The target was a HicB-like antitoxin domain protein: MIRTYQYYAIFNFAEDGINVTFPDLPGCITCGDSVDEALLMAKEALELFLDGEPVEDIPPPQWLMPELLNLKDKAYLIEASITYY

The starting binder was a nanobody, numbered here sequentially along its chain: EVQLVESGGGLVQPGGSLRLSCAASGVTVSTVDIGWFRQAPGKGREFVATHLPHKGGWRTNYADSVKGRFTISRDNAGNSVYLQMNSLRAEDTAVYYCLFIDRRSDGGRRARYYWGQGTQVTVSS

Computed backbone of the complex, before any changes:
């Protein structure tokens, strides 16, 4: 069975790359050198984070765009699909 | 059984320094991704510093609010991770947590996430 999850990620554009965090999923983190790479890394990090958790422990996705506190931050909606056997 | 134990927190004056330690057992520090997070009262847990794999090596990342003041490091021989915190400010007051992510995992198909219990840092006059 495949379940699909969507969470917003915050992309922080630093001088040395892009830092990726998920406000609703503490510890789900990654980085990339470009937006395209960071999007791929974000999807992989989200999949890895969720695949390791029992379904009942996964926080529900929030549909509200997170408030951006830094000038160089942008929010992206990231989708992951997890297969359960 | 994997256990992470933070220590080194305490009360310090603004401008002071602290060194947080995260001692690990049941997992080898050299093989995991590491990070430090913090949570102030009434707020969510926020990223502070991480050491994540990137392009065949490791990339050190810092939150903008701590860059230049905090340094993450590993001690493979002591199986520990550190956060050196300098030039501390009142807004650094929080419970600090270490995180290990064991991604050696394609033998296991998924990562394991290990959090410590937290150590309180209070920066106050």
């Amino acid at each position: 069975m495949i379940r699909t999850y969507q969470y917003y990620a915050i992309f922080n554009f630093a001088e040395d790359g892009i830092n990726v965090t998920f406000p609703d999923l503490p510890g789900c983190i990654t980085c990339g050198d470009s937006v395209d790479e960071a999007l791929l890394m974000a999807k992989e990090a989200l999949e890895l984070f969720l695949d390791g958790e029992p379904v009942e422990d996964i926080p529900p996705p929030q549909w509200l765009m997170p408030e951006l506190l830094n000038l160089k931050d942008k929010a992206y909606l990231i989708e992951a699909s997890i297969t359960y056997y | 059984e994997v256990q992470l134990v933070e220590s080194g927190g305490g009360l310090v004056q603004p401008g002071g320094s602290l060194r947080l330690s995260c001692a690990a057992s049941g997992v080898t520090v050299s093989t995991v991704d590491i990070g430090w997070f913090r949570q102030a009262p009434g707020k969510g847990r926020e990223f502070v510093a991480t050491h994540l794999p990137h392009k065949g090596g490791w990339r050190t990342n810092y939150a903008d609010s701590v860059k230049g003041r905090f340094t993450i490091s590993r001690d493979n021989a002591g199986n520990s991770v550190y956060l050196q915190m300098n030039s501390l400010r009142a807004e650094d007051t929080a419970v600090y947590y270490c995180l290990f992510i064991d991604r050696r995992s394609d033998g296991g198909r998924r990562a394991r996430y290990y959090w410590g219990q937290g150590t309180q840092v209070t920066v106050s006059s």

The site centred on the target's strand from Ile29 to Gly32. The nanobody's CDR2 lay across it and reached the acidic Asp16 and Asp33, while CDR3 met Leu48 and Phe49 on a helix. Framework residues covered the target's Pro26–Gly27 loop and the strands bearing Asn12, Asn19 and Thr21. All structures here were predicted, and the binding outcomes were computed from them, not measured.

Changing arginine 103 to phenylalanine in CDR3 gave a poorer predicted binder. The arginine had rested against the target's Leu48, which might seem to invite a hydrophobic replacement. However, the variant could not be placed reliably on the target, so a rigid ring may be a poor substitute for a flexible, polar-tipped chain here.

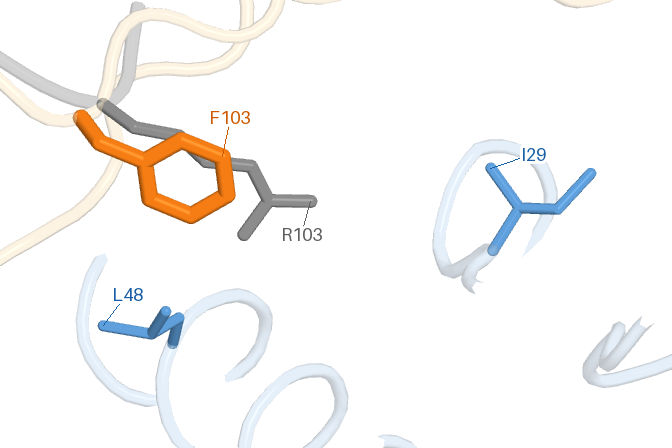
Arginine 103 to phenylalanine near the target's Ile29 and Leu48, with the old side chain gray, the new one orange and target residues blue. Throughout, dashed lines are the polar contacts of just the one model drawn; the text follows the consensus of the predictions, so the two can differ.

The next variant combined arginine 59 to lysine, isoleucine 101 to threonine and tyrosine 113 to asparagine, and was predicted to bind more weakly. In CDR2, Arg59 had formed a salt bridge and a backbone hydrogen bond with the target's Asp16 while leaning on Cys31. In CDR3, Ile101 had grazed the target's Gly27 and Tyr113 had lain against Phe49. The new binding mode was uncertain, and no single edit could be blamed.

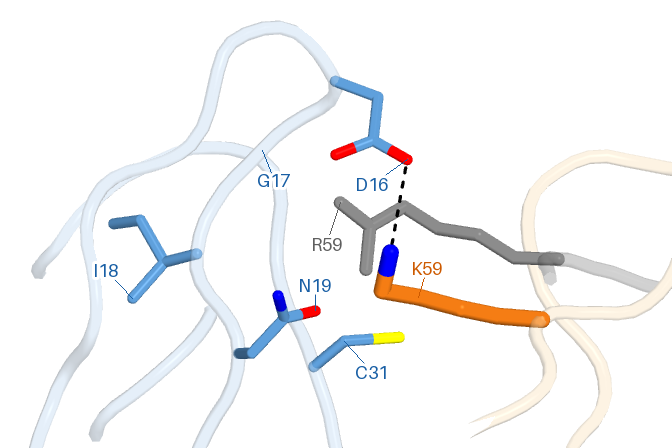
Arginine 59 to lysine, with the target's Asp16, Gly17, Ile18, Asn19 and Cys31.

On its own, arginine 59 to serine was predicted to be severely damaging. No dependable complex emerged. Serine has neither the charge to pair with the target's Asp16 nor arginine's reach, which suggests that the long basic side chain anchored CDR2 to this acidic edge.

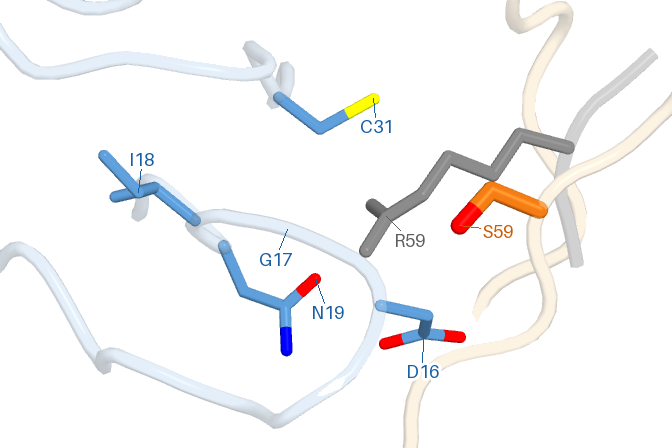
Arginine 59 to serine beside the target's Asp16 to Asn19 and Cys31.

Leucine 52 to phenylalanine, histidine 54 to tyrosine and arginine 59 to serine together made a far poorer predicted binder. Leu52 had covered the target's Ile29 and Thr30, and His54 had skimmed Cys31 to Asp33 and Glu37. The variant's placement was again unclear. Since the serine edit had caused a large drop by itself, little could be learned about the two new rings.

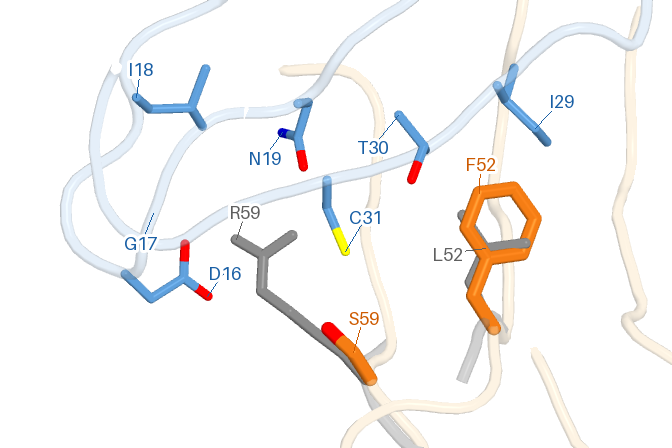
Arginine 59 to serine and leucine 52 to phenylalanine, laid onto the earlier design's pose, near the target's Asp16 to Asn19 and Ile29 to Cys31.

With isoleucine 101 to alanine, the nanobody was predicted to bind more weakly. The isoleucine's light contact with the target's Gly27 hardly explains that, or why the modelled complex became unreliable. Its branched hydrophobic bulk may have supported the shape of CDR3.

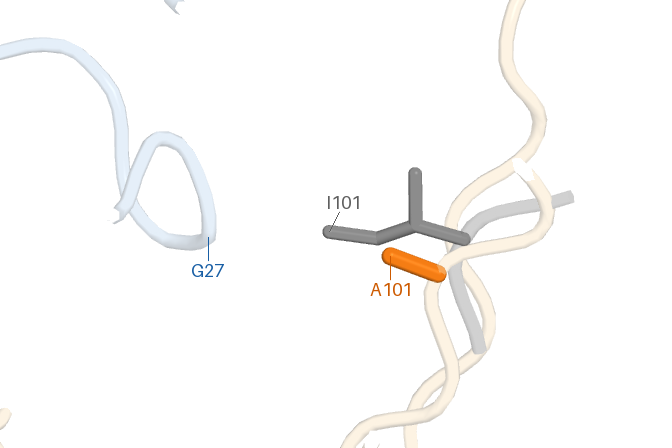
Isoleucine 101 to alanine next to the target's Gly27.

Leucine 52 to tyrosine was predicted to be damaging. Leucine had fitted against the target's Ile29 and Thr30, whereas the tyrosine variant found no convincing position. A longer, flat side chain with a hydroxyl probably suited this patch of strand less well than a compact aliphatic one.

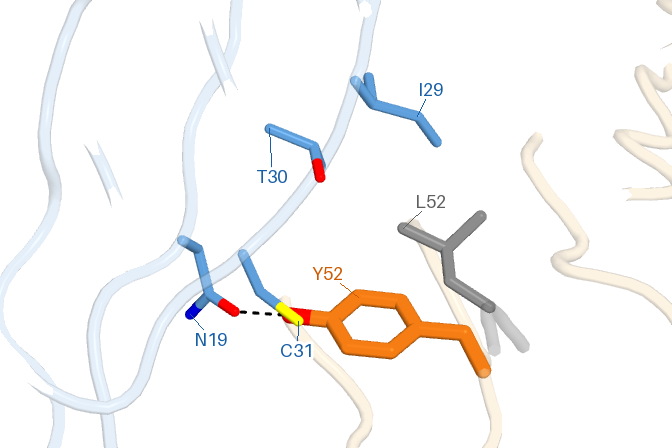
Leucine 52 to tyrosine, with the target's Asn19, Ile29, Thr30 and Cys31.

Arginine 103 to glutamine produced a poorer predicted binder. No trustworthy model showed what replaced the contact with the target's Leu48. Glutamine is flexible and polar, so those properties alone seemed insufficient. Taken with the phenylalanine result, this pointed to arginine's length or positive charge.

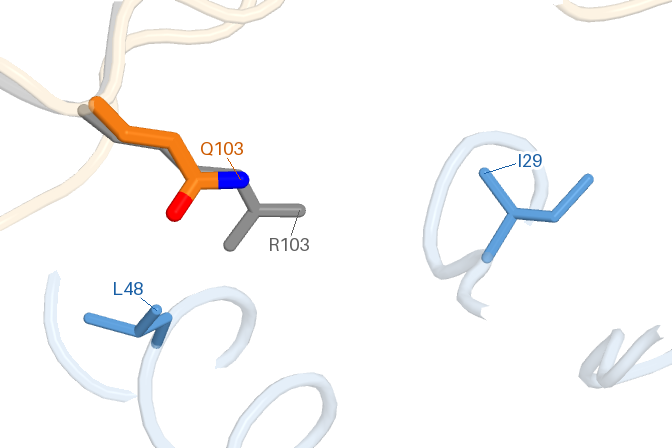
Arginine 103 to glutamine near the target's Ile29 and Leu48.

The variant carrying proline 53 to asparagine in CDR2 was predicted to bind more tightly. Neither residue made a consistent contact with the target, so the effect was presumably indirect, perhaps because removing proline freed the loop's backbone. Elsewhere, the binder's Phe37 shifted from the target's Ile29 to Pro26, Asn61 gained a hydrogen bond to Asn19, and Asp64 traded its hydrogen bond with Asn12 for contact with Asn70. The binder's Ala111 also eased away from Leu48. This variant became the working design.

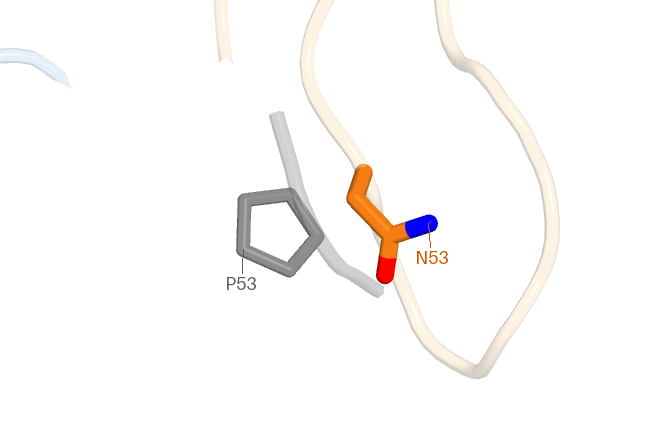
Proline 53 to asparagine, with no target residue close enough to be drawn.

Combining leucine 52 to threonine, leucine 99 to valine and arginine 103 to glutamate gave a much poorer predicted binder. In the working design, Leu52 spanned the target's Ile29 to Cys31, Leu99 sat against Gly27, and Arg103 now hydrogen bonded to the Ile29 backbone. Both leucines were shortened, and glutamate cannot donate such a bond. Any of these could have mattered, and the new arrangement was too uncertain to say which.

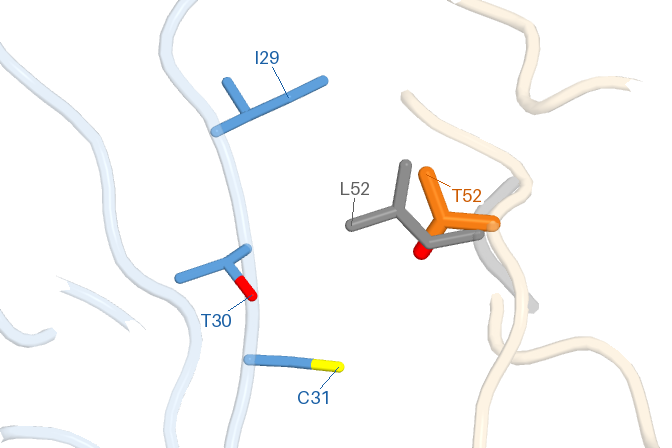
Leucine 52 to threonine, laid onto the earlier design's pose, against the target's Ile29, Thr30 and Cys31.

Arginine 110 to lysine in CDR3 was predicted to be tolerated, with no clear gain. Arginine had touched the target's Asp51 and Gly52 and formed a salt bridge with Asp51. Lysine only brushed Leu48 and Asp51, and the binder's Asp64 lost contact with Asn70. That salt bridge apparently contributed little, as is common for exposed ion pairs. The edit was not kept at this point.

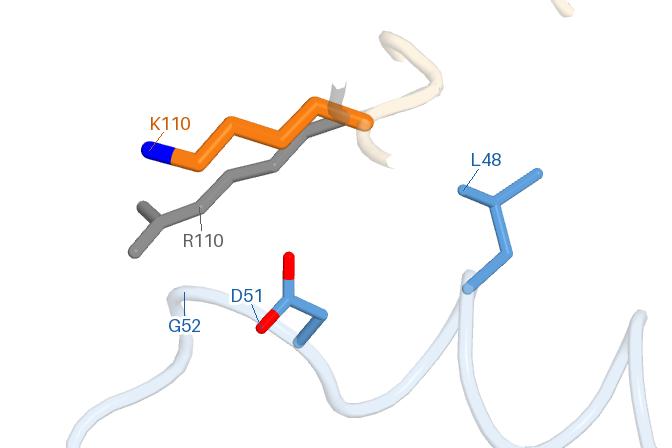
Arginine 110 to lysine, with the target's Leu48, Asp51 and Gly52.

Glycine 57 to lysine, glycine 108 to leucine and arginine 110 to lysine together yielded a better predicted binder. Positions 57 in CDR2 and 108 in CDR3 had no lasting target contact before or after, while Lys110 settled against the target's Leu48 instead of Asp51 and Gly52. The binder's His54 gained contact with Met41 but lost a hydrogen bond to Asp33, and its Phe37 and Asp64 left Gly27 and Asn70, respectively.

Because Lys110 alone had been neutral, the gain probably involved one or both glycine replacements. These might have stiffened the loops, and Lys57 added positive charge against an acidic target, but neither was tested separately. All three edits were carried into the working design.

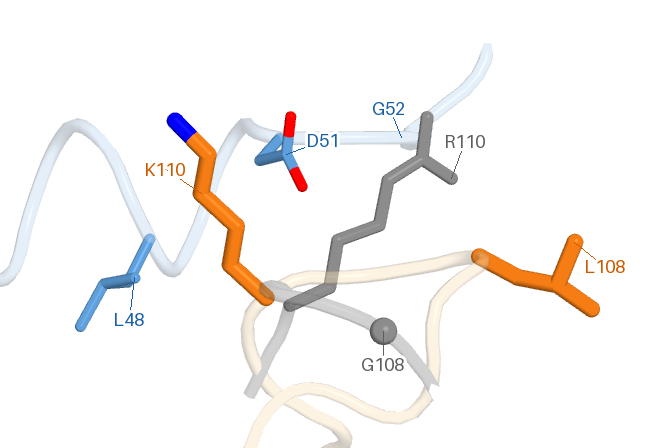
Arginine 110 to lysine and glycine 108 to leucine, with the target's Leu48, Asp51 and Gly52.

Alanine 111 to glutamine left predicted binding about the same. Glutamine made fuller contact with the target's Leu48, which alanine had only just reached. There was evidently room for a longer side chain, though a polar one may gain little against leucine. The working design kept alanine.

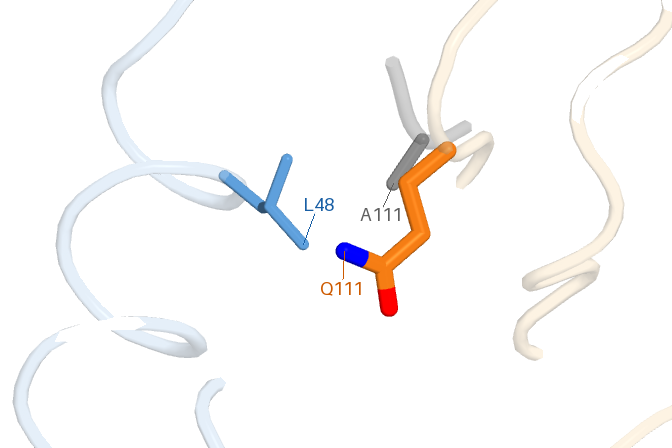
Alanine 111 to glutamine beside the target's Leu48.

Tyrosine 113 to phenylalanine was predicted to be tolerated without offering an advantage. Tyrosine had contacted the target's Gly27 and Phe49 and hydrogen bonded to the Phe49 backbone. Phenylalanine gave up that bond and lay against Leu48 and Phe49. The hydroxyl therefore seemed dispensable when a ring still covered this hydrophobic patch. Tyrosine stayed.

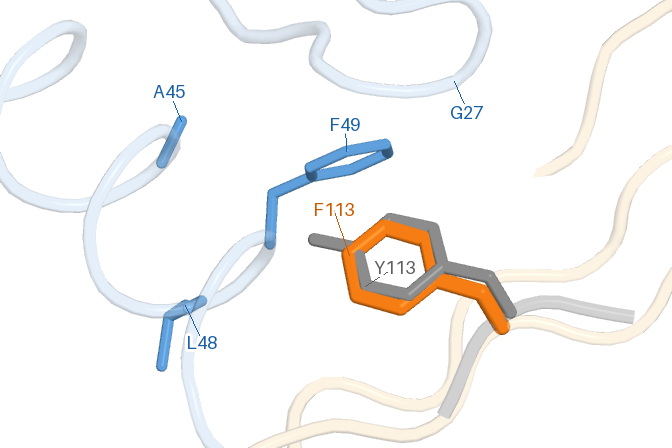
Tyrosine 113 to phenylalanine among the target's Gly27, Ala45, Leu48 and Phe49.

After lysine 110 to tyrosine, the nanobody was neither a better nor a poorer predicted binder. The ring touched the target's Leu48 more lightly than lysine had. Meanwhile, the binder's Phe37 regained Gly27, and Arg59 lost a hydrogen bond to the Gly32 backbone. With arginine, lysine and tyrosine all comparable, position 110 looked permissive, and lysine was retained.

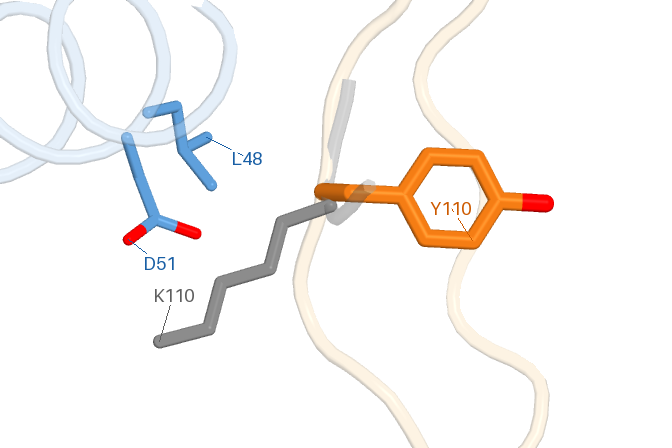
Lysine 110 to tyrosine near the target's Leu48 and Asp51.

The variant with arginine 103 to aspartate, arginine 109 to threonine and tyrosine 113 to arginine was predicted to bind more weakly. Asp103 and Thr109 no longer engaged the target, losing the arginines' hydrogen bonds to the backbones of Ile29 and Gly52, respectively. Arg113 preserved tyrosine's contacts with Gly27 and Phe49, including the backbone hydrogen bond. The binder's Lys110 swapped Leu48 for a salt bridge with Asp51, and Phe37 picked up Gly27. The lost arginines seemed the likelier cause, in line with earlier results at 103, although the edits were not separated.

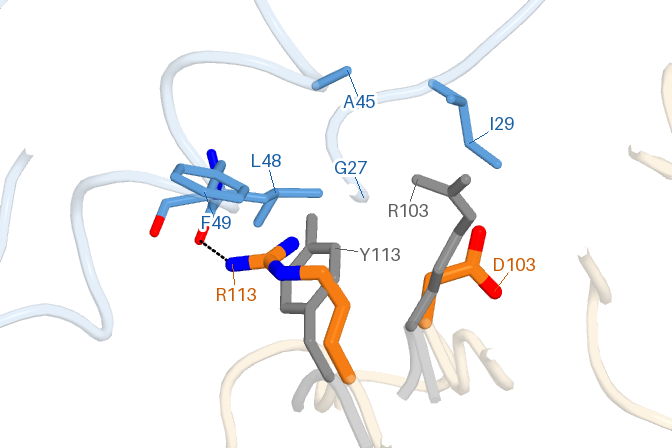
Tyrosine 113 to arginine and arginine 103 to aspartate, with the target's Gly27, Ile29, Ala45, Leu48 and Phe49.

Threonine 50 to serine in CDR2 was predicted to be advantageous. Threonine had pressed against the target's Ile29, whereas serine, a methyl group smaller, only grazed it. The binder's Phe37 recovered its contact with Gly27, and Asp64 its hydrogen bond to Asn12. Less bulk may have let the neighbouring framework sit more closely on the target. The edit was kept.

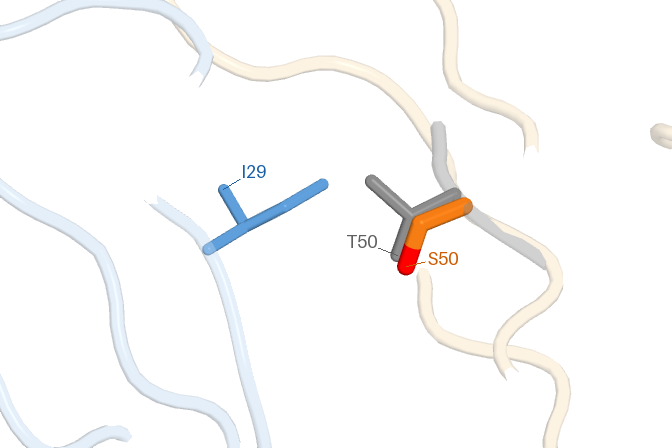
Threonine 50 to serine next to the target's Ile29.

That variant was the best overall, with a confidently modelled interface, and was predicted to bind far more tightly than the starting nanobody. It carried Ser50, Asn53, Lys57, Leu108 and Lys110: EVQLVESGGGLVQPGGSLRLSCAASGVTVSTVDIGWFRQAPGKGREFVASHLNHKGKWRTNYADSVKGRFTISRDNAGNSVYLQMNSLRAEDTAVYYCLFIDRRSDGLRKARYYWGQGTQVTVSS

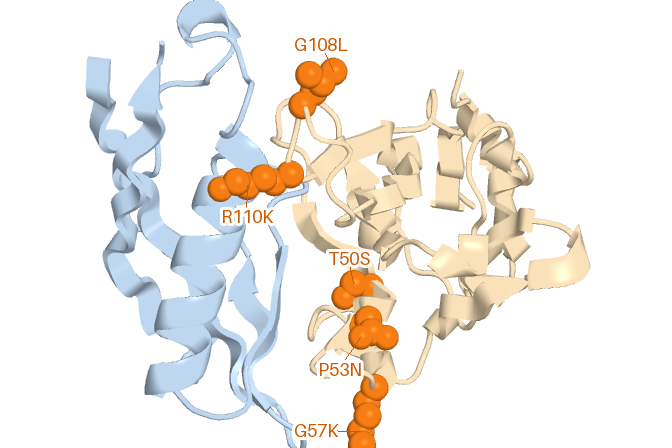
The whole final complex, with the target pale blue, the binder pale orange and side chains that differ from the start as orange spheres.

For this target, the predictions favor hydrophobic cover over Pro26, Gly27 and Ile29, supplied by the binder's Phe37, Leu52, Leu99, Ile101 and Trp115. Leucine was preferred to tyrosine at 52, isoleucine to alanine at 101, and the smaller serine to threonine at 50.

Around that core, they favor long basic side chains that donate hydrogen bonds. Arg59 had the strongest support, and in the final model it bonded to the backbones of the target's Asp16 and Gly32 and paired with Asp33. Arg103 bonded to the Ile29 backbone, and every variant replacing it was a poorer predicted binder. The binder's Lys55 and Arg109 also met acidic target residues, though neither was tested alone.

Opposite the target's Leu48 and Phe49, either tyrosine or phenylalanine served at 113, and positions 110 and 111 allowed some freedom. Away from direct contact, the predictions favor asparagine over proline at 53, and Lys57, Leu108 and Lys110 as a set. They argue most clearly against shortening Arg59, replacing Arg103, trimming Ile101 or putting an aromatic ring at 52.